# Side-chain substitutions in a minibinder against a bacterial cytoplasmic protein

The target is a bacterial cytoplasmic protein, possibly a single domain of it. Its site combines hydrophobic strand residues, polar loops and a short acidic helix. All structures and binding outcomes described here come from prediction, not experiment.

Target sequence: MGIKELLPIGSVVLLEGGEKKLMIFGIKQTADDVEYDYIGVIYPEGNLGNDQGQFFFQHEDIKEVIFKGYEDDERENFIGRLADFYAKQG

Starting design: MSSEERIRRELRRKQRSARRIADYIDRYYEKGGPPSELERAQFEFYLVRLEFQIARIARLKAETSDEDLRAELQRQLEAQARLKEIVAEILDQ

Co-folded model of the target and the binder:
Amino acid sequence: MGIKELLPIGSVVLLEGGEKKLMIFGIKQTADDVEYDYIGVIYPEGNLGNDQGQFFFQHEDIKEVIFKGYEDDERENFIGRLADFYAKQG
Amino acid sequence: MSSEERIRRELRRKQRSARRIADYIDRYYEKGGPPSELERAQFEFYLVRLEFQIARIARLKAETSDEDLRAELQRQLEAQARLKEIVAEILDQ
């Protein structure tokens, strides 16, 4: 999946297998050498104040996008730099 | 990284998550009584996590033909399903 096609942070999604919504707060996160498209937190509660509050998942895990997060020139510039970084790696 | 190596790393993460949840359940039962508001919120979070992890484990199992790895994934799926039942019962209090 292309970097520029990733959902912006702040997006709210439903994942396969569950009825509870998550809000995306990070992209391209690595855990134990596995790279995930997203990291999210339970919606609407947010982080519960422990290190177990995060859900790592791939775009293919998403069943439905409830709300697409905020986009502006700042975000476009960031995603462009990230895409350039990944293009240089491979 | 091979597909099977990636799946094994994800499996280990799920196993660690399950151990943390089981430890939390054990501490709750040692305390006794109905869950506090904070404990209830934590159990609701664990219920969501278990639902997602069960679905993810099932997908990982479908991605490999390695019989030993499939058996490991099936055992983890069943373990997390048992934890989910326990958490759901706690939340019904």

In this 93-residue binder, helix 1 lies along target residues Ala31 to Tyr36, while helix 2 crosses target Leu15 and Phe55 and approaches Glu60 and Asp61. Each mutant is built on, and compared with, the working design, the best so far. All substitutions are in the binder.

## 1. R6T, R49K, E63D

Predicted binding is weaker, and no reliable pose emerges. In the working design, Arg6 touches target Val34, Glu63 sits near the like-charged target Glu60, and Arg49 hydrogen-bonds to the backbone of target Gln52 and Gln54. Lysine keeps the charge but lacks arginine's broad array of donors, which may matter here.

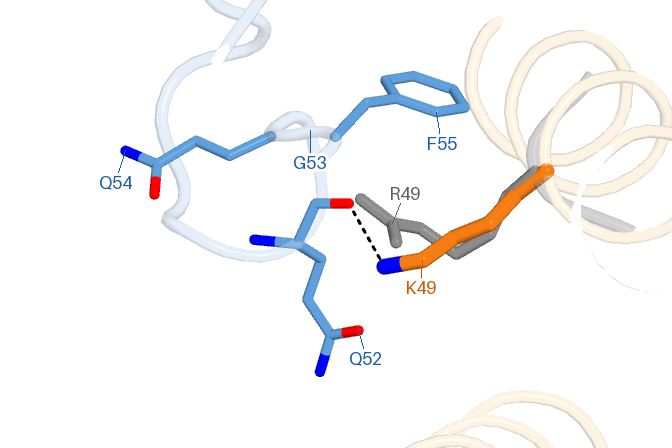
R49K beside target Gln52, Gln54 and Phe55, with the old side chain gray, the new one orange and target residues blue. The close-ups each come from a single predicted structure, whose polar contacts are dashed; some don't hold up in repeat predictions, and the text doesn't count them.

## 2. R20Q, F52I, R59Q

This mutant ranks far worse and cannot be placed with confidence. It replaces binder Phe52, which rests on target Leu15, Phe55 and Phe57, and Arg59, which pairs with target Asp61. Binder Arg20 only grazes the target. Altered packing and lost positive charge are both plausible causes.

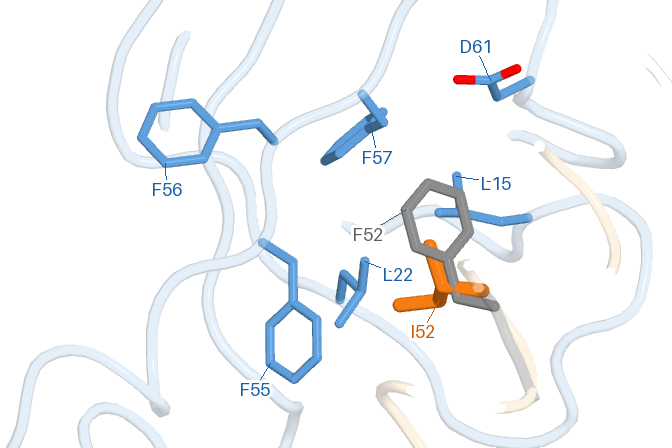
F52I near target Leu15, Phe55 and Phe57.

## 3. F45L, V48I, L77A

These substitutions are predicted to improve binding greatly, and the mutant becomes the working design. Binder Leu45 keeps its predecessor's contact with target Leu48, and binder Ile48 stays against target Lys20 and Phe55, though both lose target Ile42. Ala77 lies outside the interface. Binder Ala55 now meets target Glu16, so helix 2 may seat better, but the contacts hardly explain so large a gain.

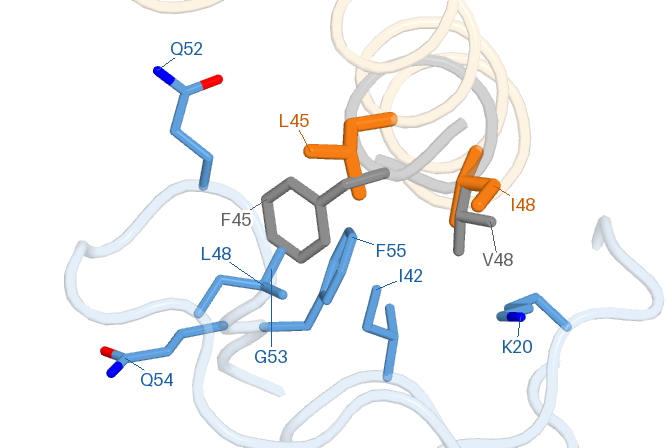
F45L and V48I among target Lys20, Ile42, Leu48 and Phe55.

## 4. R9P, A55I, R56V

Predicted binding is essentially unchanged, so the working design stands. Binder Pro9 and Val56 give up salt bridges to target Asp33 and to Glu60 and Asp61, respectively. Binder Ile55 extends from target Glu16 to Gly17. Either these bridges contribute little or the added packing offsets their loss.

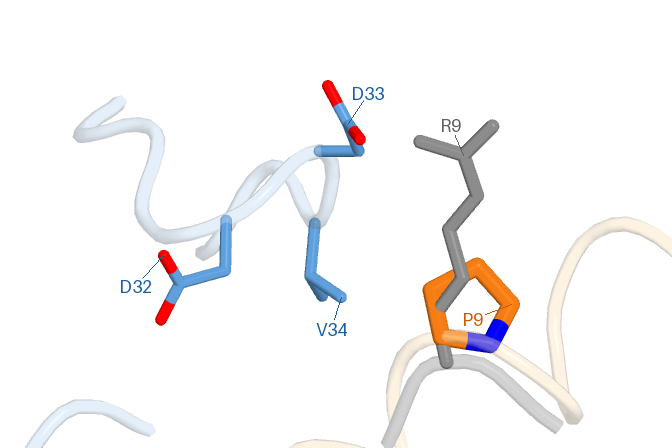
R9P beside target Asp32, Asp33 and Val34.

## 5. R9H, E10D, F52V

The combination is expected to hurt binding. Binder Phe52 spans target Leu15, Gly18, Lys20, Leu22 and Phe55, whereas valine reaches only Leu15 and is probably too short for this patch. His9 also loses the bridge to target Asp33. Asp10 still hydrogen-bonds to target Tyr36, but neither new residue reaches target Val34.

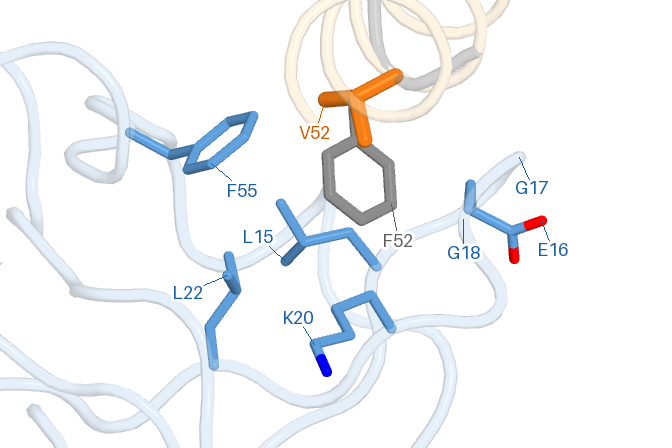
F52V facing target Leu15, Gly18, Lys20, Leu22 and Phe55.

## 6. M1R, R13T, R16N

The mutant ranks about level with the working design and is not kept. Binder Arg13 and Arg16 both pair with target Asp32, whereas Thr13 only skims the target and Asn16 has no lasting contact. Arg1 loses methionine's contact with target Asp33. Charge pairing along this loop appears dispensable, perhaps because water competes for it.

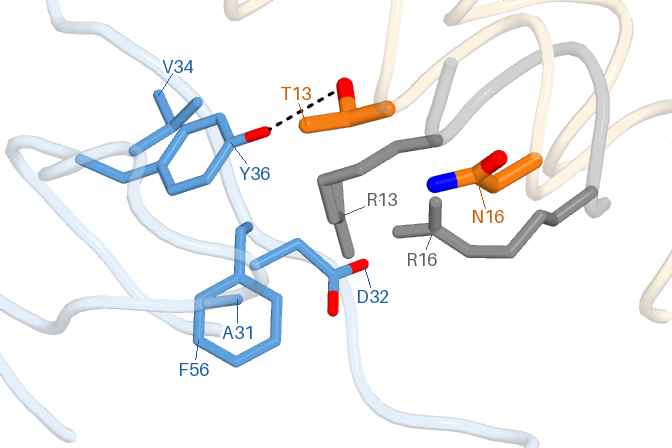
R13T and R16N near target Asp32, Val34 and Tyr36.

## 7. R9I, R20S, I48Y

Predicted binding is much weaker. Binder Tyr48 adds target Gly18, Leu22 and Ile42 to isoleucine's contacts, but its bulk may crowd its neighbor Phe52, which loses target Gly18 and Lys20. Binder Ser20 and Ile9 also forfeit salt bridges to target Asp51 and Asp33. A larger footprint at one position need not make a better interface.

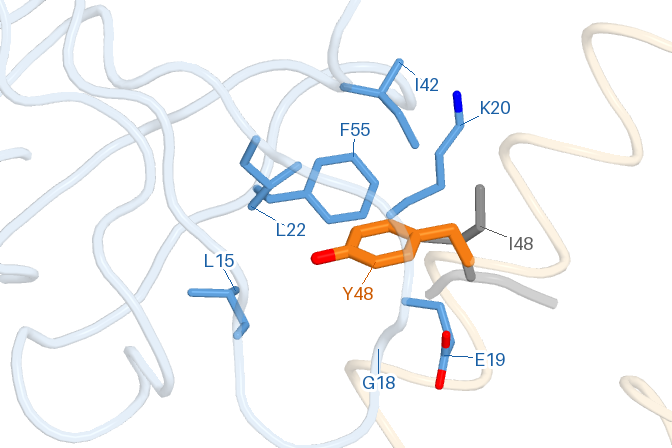
I48Y among target Gly18, Lys20, Leu22, Ile42 and Phe55.

## 8. Q42M, E51Q

This pair ranks better and is carried forward. Binder Met42 lies against target Gln52, replacing a hydrogen bond with packing. Binder Gln51 settles on target Gly18, which the glutamate only brushed. A neutral amide is probably easier than a carboxylate to hold against this loop, although either substitution could supply the gain.

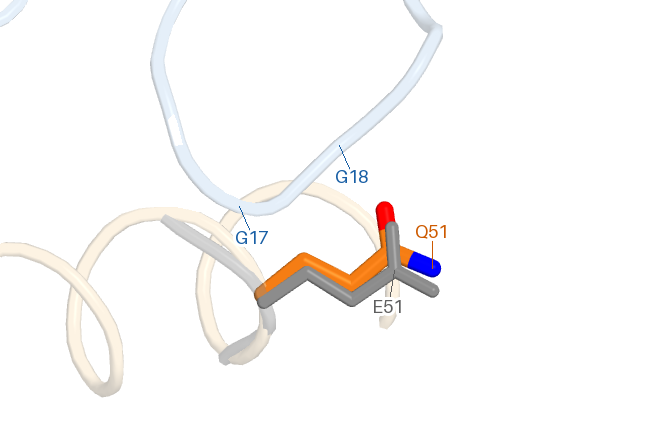
E51Q beside target Gly17 and Gly18.

## 9. R9F, E10K, R13Y

A large loss of binding is predicted, with no dependable pose. The substitutions remove Arg9's bridge to target Asp33 and replace Glu10 and Arg13, both hydrogen-bonded to target Tyr36. Since mutants 4 and 6 tolerate losing either arginine, the charge reversal at binder position 10 or the combined aromatic bulk may be responsible.

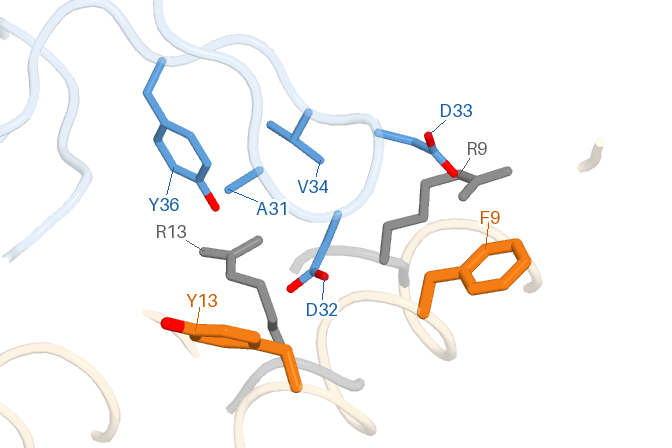
R13Y and R9F near target Asp32, Asp33, Val34 and Tyr36.

## 10. Y46F, F52L, R56L

The mutant ranks far worse, and its placement is uncertain. Binder Tyr46, which lies on target Gln52, loses its hydroxyl, binder Phe52 loses its ring, and binder position 56 can no longer pair with target Glu60 and Asp61. Mutant 4 tolerates losing those bridges, so they are unlikely to be the whole explanation.

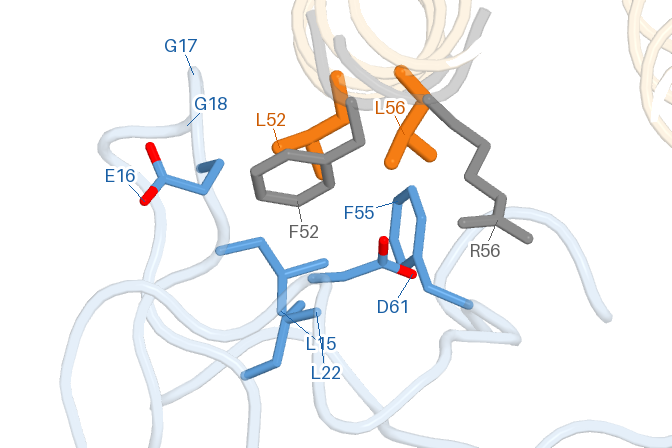
F52L and R56L near target Leu15, Phe55 and Asp61.

## 11. R13F, F52L, E63K

Stronger binding is predicted, making this the working design. Binder Lys63 turns a repulsion with target Glu60 into a salt bridge, a plausible source of the gain. Phe13 lies on target Ala31 and Asp32, giving up the hydrogen bond to Tyr36. Binder Leu52 covers less than phenylalanine but holds target Leu15 and Phe55. F52L also occurs in mutant 10, so its accompanying substitutions evidently matter.

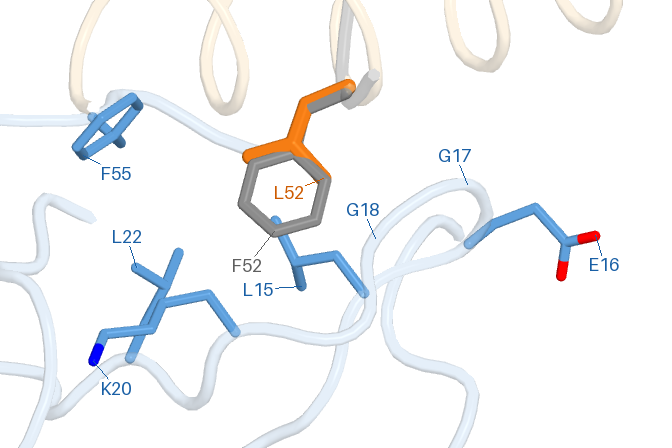
F52L against target Leu15, Gly18, Leu22 and Phe55.

## 12. R9K, R49T, Q51M

These changes are predicted to impair binding severely, leaving no trustworthy pose. Binder Arg9 hydrogen-bonds to the backbone of target Asp33, and binder Gln51 only brushes target Gly17. The likelier liability is Thr49, probably too short to reproduce arginine's hydrogen bonds to target Gln52 and Gln54.

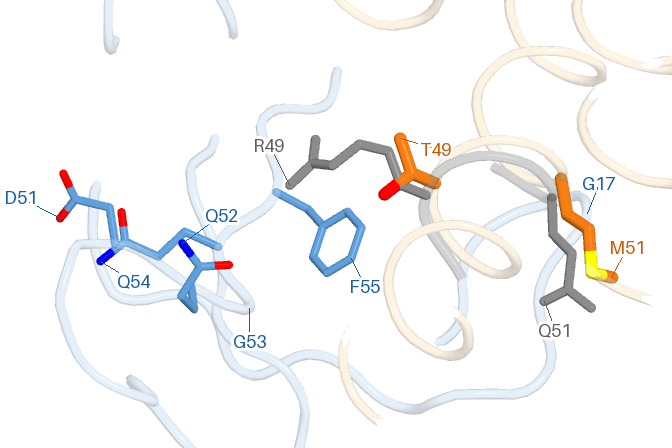
R49T and Q51M near target Gly17, Gln52, Gln54 and Phe55.

## 13. R9A, L45Y, S65K

Here predicted binding is far weaker. Binder Tyr45 keeps most of leucine's contacts but loses target Gly53. Binder Arg20 loses target Asp51 and Gln52, and Arg49 loses one hydrogen bond to the latter, suggesting that the ring disturbs the fit along this loop. Ala9 also lets go of target Asp33, while Lys65 stays clear of the target.

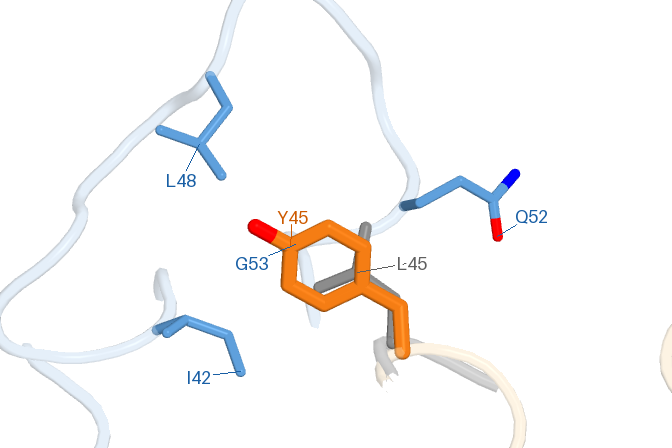
L45Y among target Ile42, Leu48, Gln52 and Gly53.

## 14. K14R, Y46F, L52F

This mutant ranks worse. Binder Arg14 gains a hydrogen bond to the backbone of target Phe56, and binder Phe46 stays on target Gln52. The restored binder Phe52 touches target Leu15, Phe57 and Asp61 but misses Phe55. That shift may be costly, as may the loss of binder Glu10's contact with target Val34.

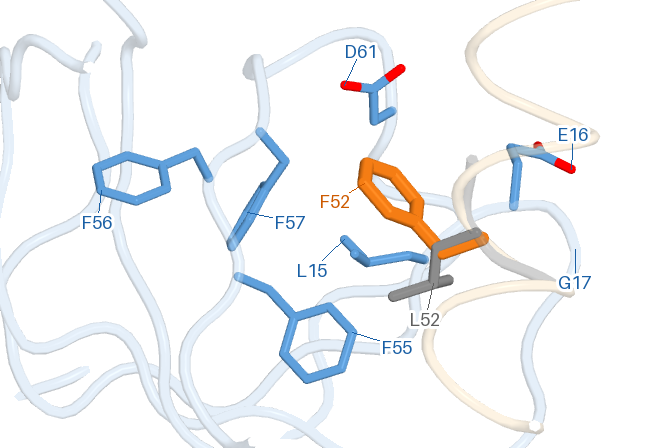
L52F near target Leu15, Phe55, Phe57 and Asp61.

## 15. E10Y, R16Y, R49M

The three substitutions are expected to hurt binding badly, and the pose shifts. Met49 still lies on target Phe55 but cannot donate arginine's hydrogen bonds, which suggests that packing alone is insufficient here. Binder Tyr16 trades the bridge to target Asp32 for a hydrogen bond to Asp51, and Tyr10 only skims target Val34 and Tyr36.

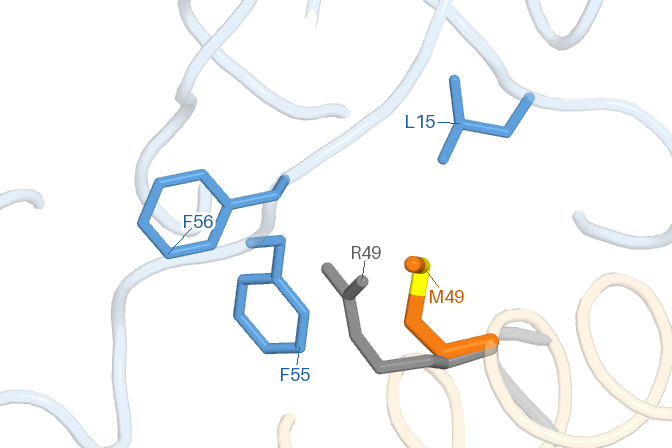
R49M near target Leu15, Phe55 and Phe56, with the old binder laid onto the new pose.

## 16. R16K, L38E, E85A

The mutant is predicted to improve binding and is adopted. Binder Lys16 preserves the salt bridge to target Asp32, while binder positions 38 and 85 make no lasting target contact before or after. The contacts do not explain the improvement.

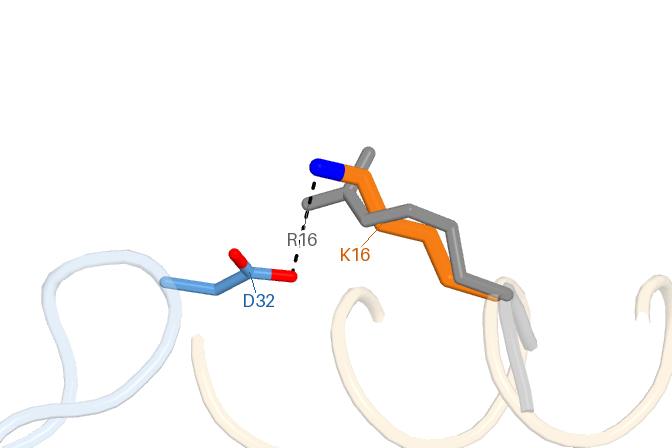
R16K beside target Asp32.

## The final design and the target's preferences

Mutant 16 is the best design overall, accumulating the substitutions of mutants 3, 8, 11 and 16. It ranks far better than the starting design, and its interface is predicted with confidence.

Final design: MSSEERIRRELRFKQKSARRIADYIDRYYEKGGPPSEEERAMFELYLIRLQLQIARIARLKAKTSDEDLRAELQRQAEAQARLKAIVAEILDQ

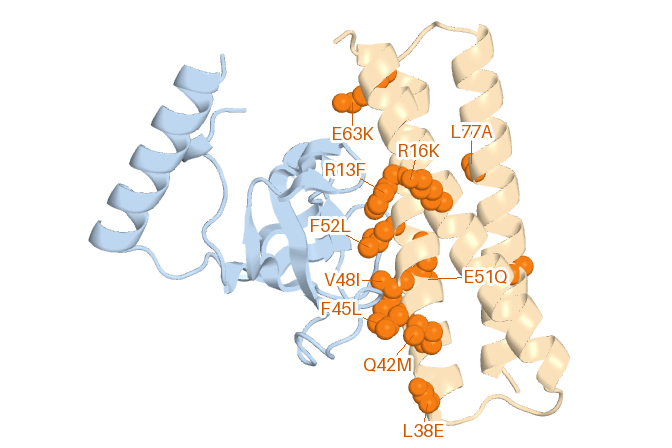
The final complex, with the target pale blue, the binder pale orange and side chains that differ from the start shown as orange spheres.

No substitution was tested alone, so these preferences are inferences. The predictions favor an interface carried by helix 2, with medium aliphatic side chains: binder Leu45 on target Ile42 and Gly53, and binder Ile48 and Leu52 on target Phe55 and its neighbors. Tyrosine at binder position 45 or 48, and valine or isoleucine at 52, appear only in poorer mutants.

At the target's Asp51 to Gln54 loop, the predictions favor binder Arg49 as a donor to the backbone and binder Arg20 as a partner for Asp51, with binder Met42 and Tyr46 resting on target Gln52. Every mutant that replaces either arginine ranks worse, as does every one that replaces binder Glu10 beside target Val34.

The best design also places a neutral residue at binder position 51 and sets binder Arg56, Arg59 and Lys63 against target Glu60 and Asp61, whereas salt bridges to target Asp32 and Asp33 seem more expendable. The predictions argue against an acid facing target Glu60, extra bulk among the packed aliphatic residues, and any loss of the hydrogen bonds from binder position 49.